Substitutions in an antibody against an XRE-family helix-turn-helix domain

Target, a domain of a Streptomyces DNA-binding transcriptional regulator: MDGASIRELRHSRGMTQEEFAAAVGTSRFMVNRWEAGVHRPNLESLKKIAQATGKPLGEIVEEVKK

Starting antibody Fv: VH: EVQLVQSGAEVKKPGESLNISCKASGYTFTSNYIAWVRQLPGKGLEWMGIINPKFSRARYSPSFQGQVTISADKSISTAYLQWRSLKASDSAVYYCARAKPLQFALDLWGRGTLVTVSS VL: QSVLTQPPSVSGAPGQRVTISCAGSSSNIGAGYYVYWYQQLPGTAPKLLIYGTSNRPSGVPDRFSGSKSGTSASLAITGLQAEDEADYYCQSVDVSLPQGGVFGTGTKVTVL

Computed backbone of the complex, before any changes:
């Protein structure tokens, strides 16, 4: 899941960056960096995104690799 | 133990205001969302809107936008559904339900509040 | 449309299998969103029956199962019992709706 995919996921849930960060268990600063493409989520962050969204971890990991 | 307790049944007249409540207990109120669901007599479930209590941010289905206000008071773990001026067509059962962030699964439900608006 | 469409009713004899369809669109189930199912017994509040399309909460019998394919989802009830007579609703997220969830039209299950 690249930065654009993270933003799309957040927008499809109608969330602010603060709300998304809280739901995932990270900072708003980190969400902003992910969406801007400045920083890729590490494996721990990808697990948190998978748990919060209910998406399979393999799907999340594959998207970010692109 | 883990529950949502809704305020009691209401019998109102058109034009009156109303505030019904949904008190959460047994879990961290600000880590979950509260959805409001309407069920008209003999009809199905309708998603009215949802609130994130941590940020006091409500979002509404288009048909309910401007018709009701959804709010929350974190200090007493309570969500509210409010009308400024009731109509007879507002007669229904109103449920609150706990929703997980990002998934919107409604894993805990109140018993419902019956609102009767007689004209 | 943004509405999830279900058959108004299905029926079966005790012990039989019934299925309830939930027809969505490219803006909800077809966009890859999970499907949730709720059971509402007469005169009671709904309860969560299936989450994440195919998972059962603790206490839900394994004769209830969910699946999805394409733009549609399905709830199956095997070994139908009298206590399964209720209304059943699917629910998902729709990208055209900012508020989060949307419910299906509902299905009454009758046990013959």
């Amino acid at each position: 899941m690249d930065g654009a995919s993270i933003r799309e996921l957040r927008h499809s849930r109608g969330m602010t960056q603060e709300e998304f960060a809280a739901a995932v268990g990270t900072s708003r600063f980190m969400v902003n960096r992910w969406e801007a493409g400045v920083h890729r989520p590490n494996l721990e962050s990808l697990k948190k995104i998978a748990q919060a969204t209910g998406k399979p971890l393999g799907e999340i990991v594959e998207e970010v690799k692109k | 133990e883990v529950q949502l307790v809704q305020s009691g049944a209401e019998v109102k007249k058109p034009g009156e205001s109303l505030n019904i409540s949904c008190k959460a207990s047994g879990y961290t109120f600000t880590s979950n969302y509260i959805a409001w669901v309407r069920q008209l007599p003999g009809k199905g479930l309708e998603w009215m809107g949802i609130i994130n209590p941590k940020f006091s941010r409500a979002r509404y289905s288009p048909s309910f936008q401007g018709q009701v206000t959804i709010s929350a008071d974190k200090s007493i773990s309570t969500a509210y559904l409010q009308w400024r001026s009731l109509k007879a067509s507002d007669s229904a059962v109103y449920y609150c339900a706990r929703a997980k962030p990002l998934q919107f699964a409604l894993d805990l439900w109140g018993r419902g509040t019956l609102v009767t608006v007689s004209s | 449309q943004s509405v999830l469409t279900q058959p108004p009713s299905v029926s079966g004899a005790p012990g039989q299998r019934v299925t309830i369809s939930c027809a969505g669109s490219s803006s909800n189930i077809g966009a890859g969103y999970y499907v949730y199912w709720y059971q509402q017994l007469p005169g009671t509040a709904p309860k969560l029956l299936i989450y994440g399309t195919s998972n059962r909460p603790s206490g839900v019998p394994d004769r209830f199962s969910g699946s999805k394919s394409g733009t549609s989802a399905s709830l199956a009830i095997t070994g139908l019992q009298a206590e399964d007579e209720a209304d059943y609703y699917c629910q998902s997220v729709d990208v055209s709706l900012p508020q989060g969830g949307v419910f299906g039209t509902g299905t009454k299950v009758t046990v013959l």

The site comprises helical residues Ser12, Arg13, Glu18 to Phe20, Ala22 to Val24, Gln51 to Thr53 and Glu59, plus loops Gly14 to Thr16 and Gly54 to Pro56. Antibody residues are prefixed H: (heavy) or L: (light) and numbered sequentially along each chain; target residues have no prefix. Every structure and binding outcome here is computed, not measured. Each mutant is compared with the baseline, the best design so far.

1. Problem: What does tyrosine do in place of H:Arg57, in CDR-H2? Solution: Predicted affinity decreases sharply, and no reliable binding pose emerges. Arginine forms a salt bridge with Glu19, hydrogen-bonds to the Gly14 backbone and rests on Thr16. A neutral ring probably cannot reproduce this combination.

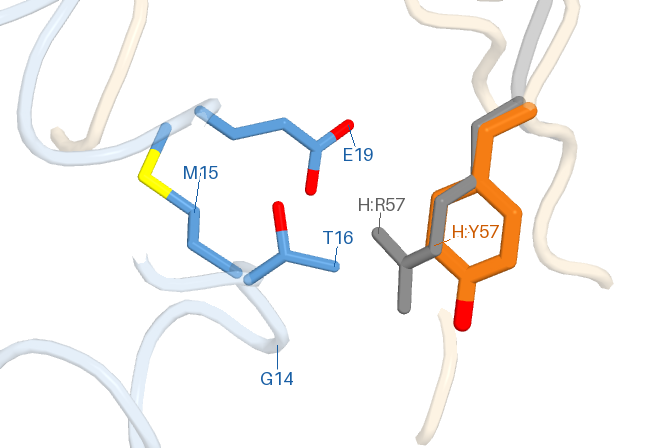
Tyrosine in place of H:Arg57, overlaid on the baseline pose near Gly14 and Glu19, with the old side chain gray, the new orange and target residues blue. Throughout, dashed lines are the polar contacts of just the one model drawn; the text goes by what most predictions agree on, which may be fewer bonds.

2. Problem: What follows from glutamate in place of H:Leu102, isoleucine in place of H:Phe104 and leucine in place of L:Tyr34? Solution: The trio is predicted to weaken binding greatly, leaving the pose uncertain. In CDR-H3, H:Leu102 fills a largely nonpolar pocket including Met15, Phe20, Ala23 and Ala52, and H:Phe104 lies against Arg13. L:Tyr34 hydrogen-bonds to the Gly54 backbone. Burying a charge could be costly, but no substitution is isolated.

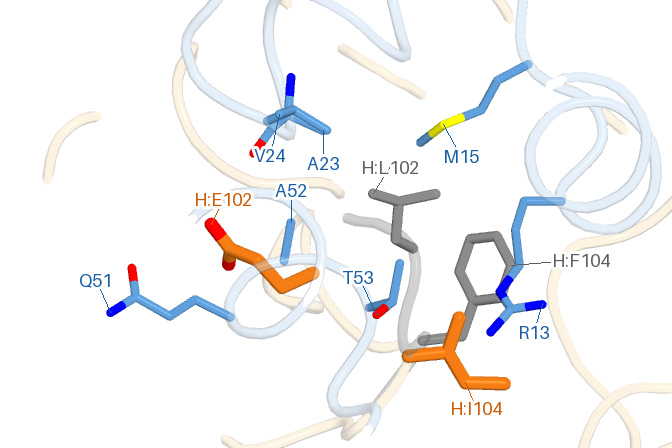
H:Glu102 and H:Ile104 overlaid on the baseline pose near Arg13, Met15 and Ala52.

3. Problem: How does a mutant fare with tryptophan in place of H:Phe55, glutamate in place of H:Pro101 and leucine in place of L:Tyr34? Solution: Predicted affinity decreases steeply, without a dependable pose. H:Phe55 covers Glu18, Glu19 and Ala22, while H:Pro101 meets Ala23. Crowding, altered loop shape or the missing tyrosine hydroxyl might each contribute.

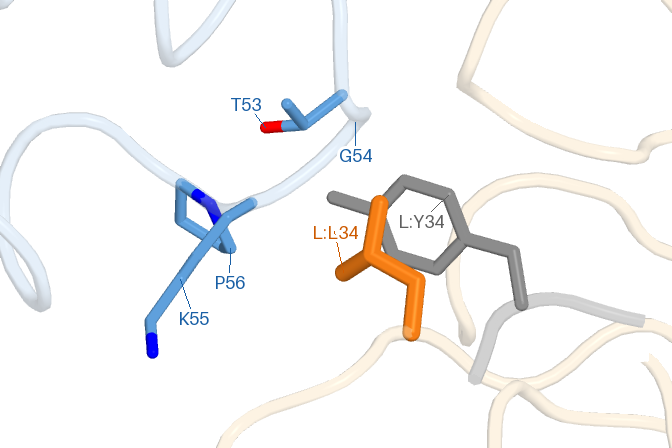
Leucine in place of L:Tyr34, beside Gly54 and Lys55.

4. Problem: What about lysine in place of H:Arg57? Solution: It is predicted to weaken binding, and its pose is unresolved. Charge alone seems insufficient: arginine's broad guanidinium group may be needed to reach both Glu19 and Gly14.

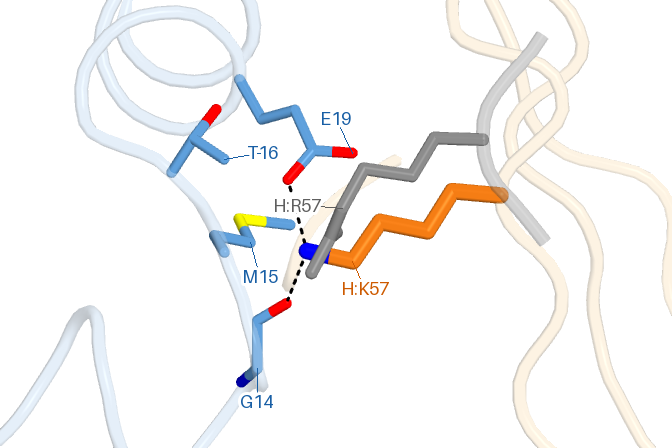
Lysine in place of H:Arg57, near Gly14, Thr16 and Glu19.

5. Problem: What happens with leucine in place of H:Lys54, arginine in place of H:Phe55 and methionine in place of H:Arg57? Solution: Predicted affinity decreases, with no trustworthy pose. H:Lys54 only grazes Ala22, so losing the ring and the Glu19 salt bridge seems likelier to matter. An arginine at H:55 apparently does not compensate.

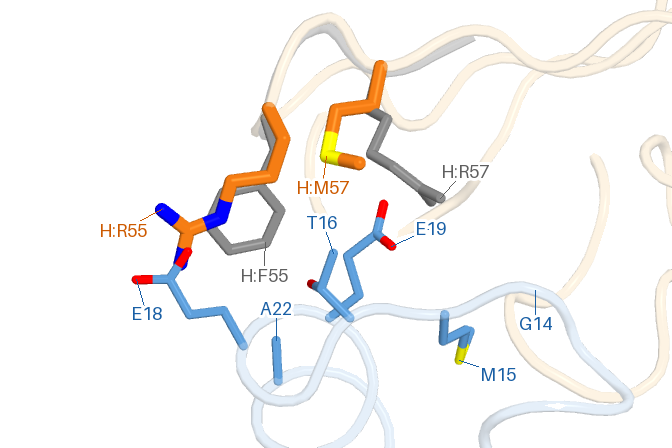
H:Arg55 and H:Met57 overlaid on the baseline pose near Glu18 and Glu19.

6. Problem: What does isoleucine do in place of L:Val93, in CDR-L3? Solution: Predicted affinity increases, and this mutant becomes the baseline. Valine only brushes Ser12, whereas the longer isoleucine lies against Arg13. That contact may offset two lost hydrogen bonds, from H:Arg59 to Gly14 and from L:Tyr33 to Ser12.

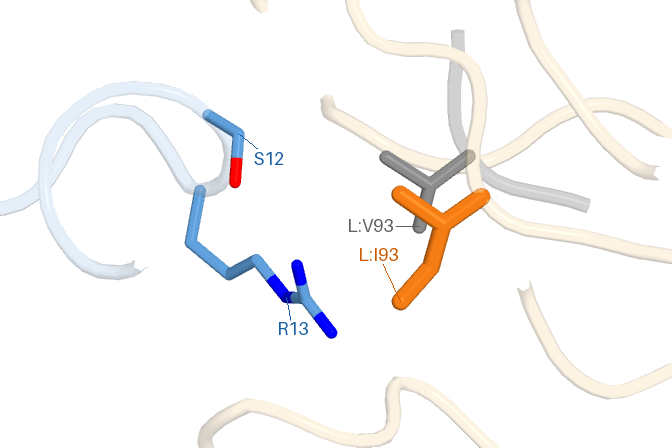
Isoleucine in place of L:Val93, beside Ser12 and Arg13.

7. Problem: How does aspartate fare in place of L:Tyr33, in CDR-L1? Solution: It is predicted to strengthen binding and is carried forward. Tyrosine now makes only glancing contact with Ser12 and Arg13. Aspartate forms salt bridges with Arg13 and Lys55, suggesting that this basic patch rewards negative charge.

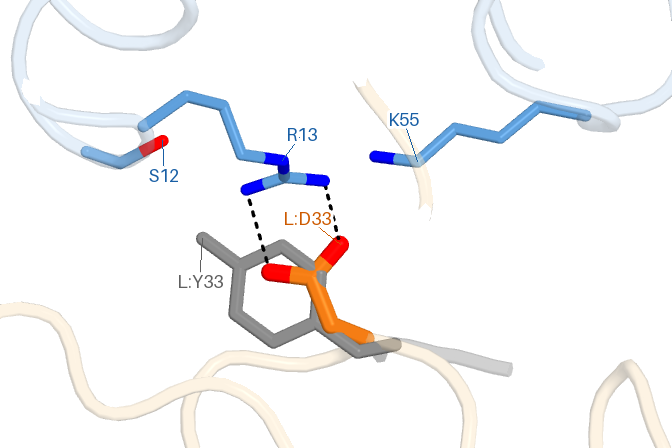
Aspartate in place of L:Tyr33, with Ser12, Arg13 and Lys55.

8. Problem: What follows from methionine in place of H:Phe55, glutamine in place of H:Arg59 and tyrosine in place of H:Leu102? Solution: Predicted affinity decreases greatly, and no convincing pose remains. H:Arg59 hydrogen-bonds to the Arg13 and Gly14 backbone in this baseline. Glutamine may fall short, and tyrosine's hydroxyl may suit the pocket poorly, but these effects are inseparable from losing the H:55 ring.

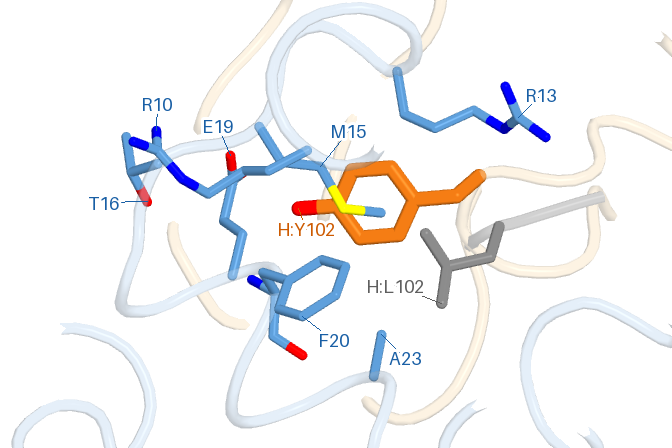
Tyrosine in place of H:Leu102, overlaid on the baseline pose near Met15, Phe20 and Ala23.

9. Problem: What about arginine in place of H:Lys54, isoleucine in place of H:Ala105 and threonine in place of L:Val95? Solution: Together they are predicted to strengthen binding, and all three enter the baseline. Arginine settles against Ala22, which lysine scarcely reaches. Threonine keeps valine's contact with Ser12, and neither H:105 residue consistently touches the target. No single substitution can take the credit.

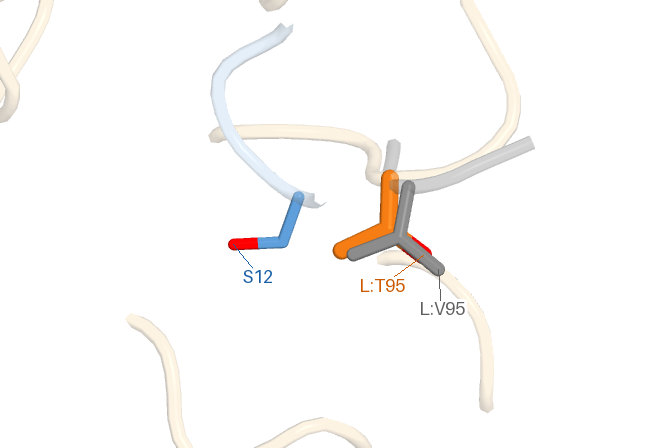
Threonine in place of L:Val95, beside Ser12.

10. Problem: What happens on restoring valine in place of L:Ile93? Solution: Predicted affinity is essentially unchanged, and isoleucine stays. Valine now also reaches Arg13, and H:Pro101 regains contact with Ala23. The extra carbon appears dispensable in this background, which tempers the explanation for mutant 6.

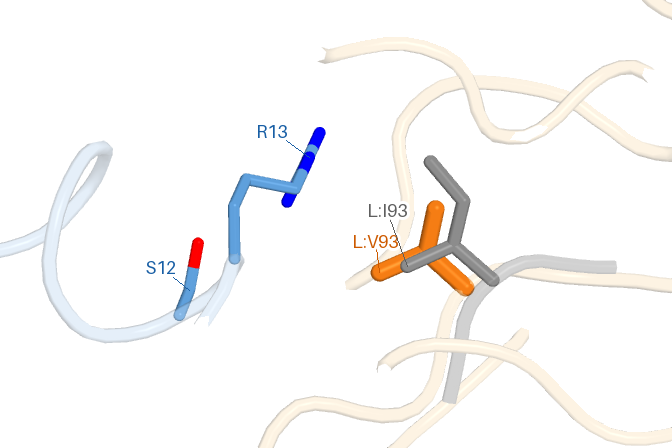
Valine in place of L:Ile93, beside Ser12 and Arg13.

11. Problem: How does a mutant fare with leucine in place of H:Arg54, alanine in place of H:Phe55 and phenylalanine in place of H:Leu102? Solution: Predicted affinity decreases. H:Phe102 keeps leucine's pocket contacts and backbone hydrogen bond to Arg13, and adds Val24. However, H:Leu54 hardly reaches Ala22, and H:Ala55 loses Glu18 and only skims Glu19. The thinner CDR-H2 packing is a plausible cause.

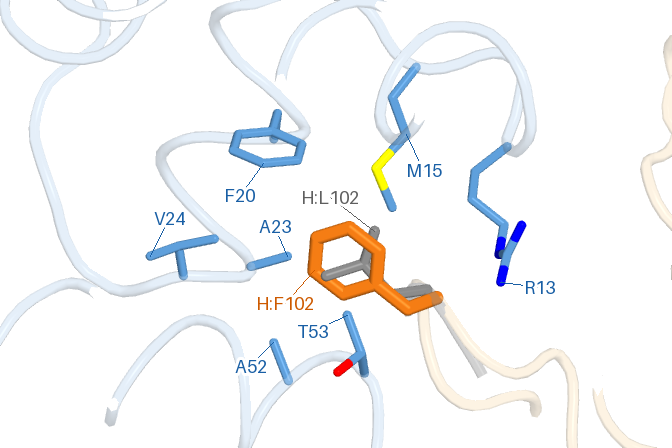
Phenylalanine in place of H:Leu102, among Met15, Phe20, Ala23 and Val24.

12. Problem: What follows from lysine in place of H:Tyr33, glutamate in place of H:Asn52 and arginine in place of H:Phe55? Solution: This combination is predicted to weaken binding severely and yields no reliable pose. H:Tyr33, in CDR-H1, rests on Met15, and H:Asn52 hydrogen-bonds to Glu19. Glutamate could repel Glu19, while two aromatic contacts are also given up.

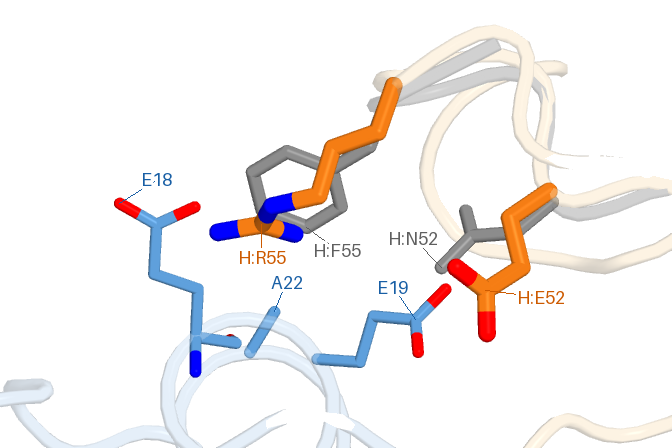
H:Glu52 and H:Arg55 overlaid on the baseline pose near Glu18, Glu19 and Ala22.

13. Problem: What about asparagine in place of both H:Tyr33 and L:Asp33, with isoleucine in place of L:Thr95? Solution: Predicted affinity decreases sharply. H:Asn33 loses Met15, and neutral L:Asn33 cannot keep the Arg13 salt bridge. L:Ile95 still meets Ser12 and H:Pro101 gains Ala23, so the two asparagines are the likelier causes.

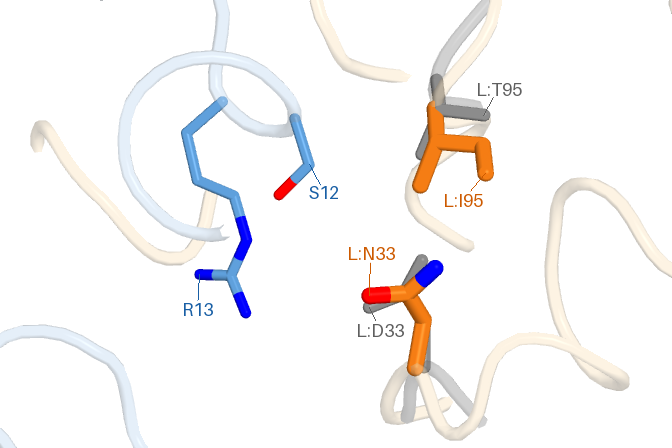
L:Asn33 and L:Ile95 near Ser12 and Arg13.

14. Problem: What does leucine do in place of H:Phe55? Solution: It is predicted to weaken binding. Leucine still touches Glu18 and Glu19, but H:Asn52 no longer packs against Glu19, and H:Arg54 trades Ala22 for a salt bridge with Glu18. The flat ring may help position its neighbours.

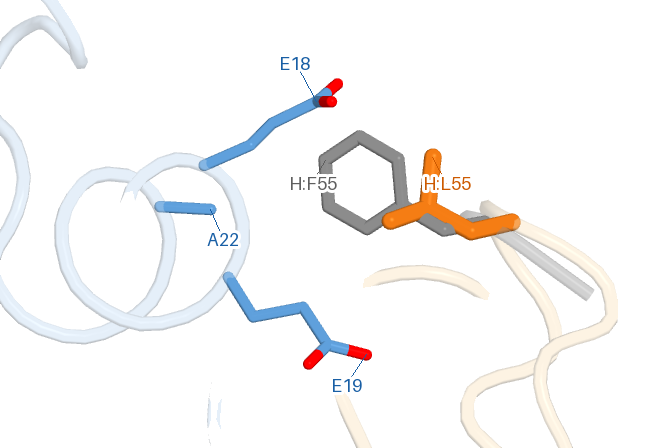
Leucine in place of H:Phe55, with Glu18, Glu19 and Ala22.

15. Problem: What happens with leucine in place of H:Arg57, histidine in place of H:Leu102 and glutamate in place of L:Tyr34? Solution: A large decrease in affinity is predicted, and the pose is undetermined. The Glu19 salt bridge, the nonpolar pocket filling and the ring against Gly54 and Lys55 are all replaced at once, so their shares are unknown.

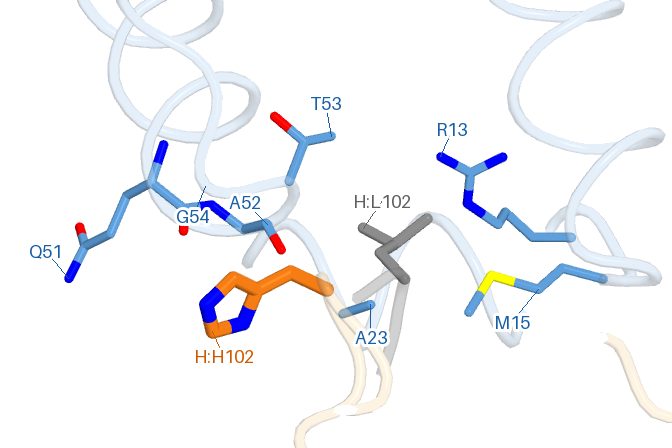
Histidine in place of H:Leu102, overlaid on the baseline pose near Met15, Ala23 and Ala52.

16. Problem: How does histidine fare in place of H:Arg59? Solution: Predicted affinity decreases greatly. Histidine loses the hydrogen bond to the Arg13 backbone and scarcely meets Gly14, probably because it is shorter. H:Asn52 and L:Thr95 also lose packing. New contacts from L:Gln99 to Gly14 and H:Pro101 to Ala23 apparently cannot compensate.

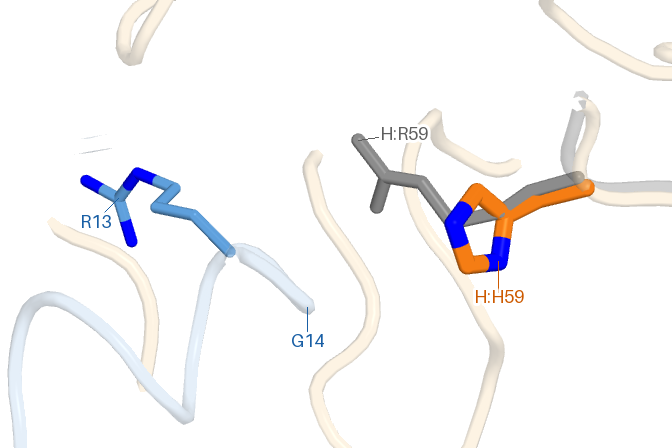
Histidine in place of H:Arg59, beside Arg13 and Gly14.

The best design is mutant 9, carrying H:Arg54, H:Ile105, L:Asp33, L:Ile93 and L:Thr95. Its predicted affinity is far above that of the starting antibody, and its interface is modelled with moderate confidence.

Final sequence: VH: EVQLVQSGAEVKKPGESLNISCKASGYTFTSNYIAWVRQLPGKGLEWMGIINPRFSRARYSPSFQGQVTISADKSISTAYLQWRSLKASDSAVYYCARAKPLQFILDLWGRGTLVTVSS VL: QSVLTQPPSVSGAPGQRVTISCAGSSSNIGAGDYVYWYQQLPGTAPKLLIYGTSNRPSGVPDRFSGSKSGTSASLAITGLQAEDEADYYCQSIDTSLPQGGVFGTGTKVTVL

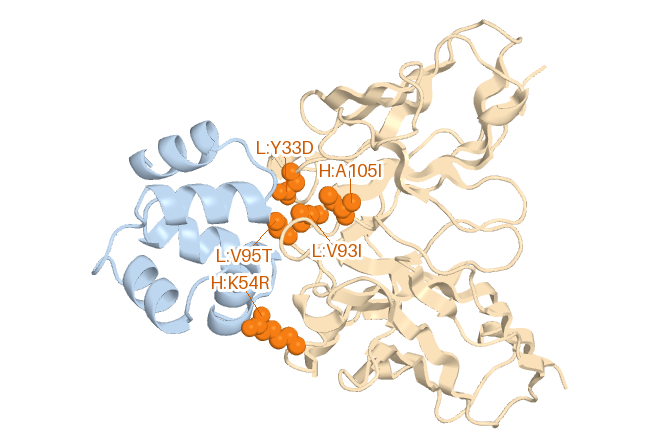
The final complex, with the target pale blue, the antibody pale orange and substituted side chains as orange spheres.

The predictions favor arginine at H:57 for Glu19 and Gly14, arginine at H:59 for the Arg13 backbone, phenylalanine at H:55 over Glu18 and Glu19, and aspartate at L:33 facing Arg13. Single substitutions support each choice. At L:93, either isoleucine or valine suits the final background.

Evidence from combined substitutions is less direct. It favors leucine at H:102 in the nonpolar pocket, asparagine at H:52 beside Glu19, and aromatic rings at H:33, H:104 and L:34, against Met15, Arg13 and Gly54 respectively. The predictions argue against replacing the arginines at H:57 and H:59, even with another basic residue, or shrinking H:55. More tentatively, they discourage polar groups in the pocket and negative charge beside Glu19.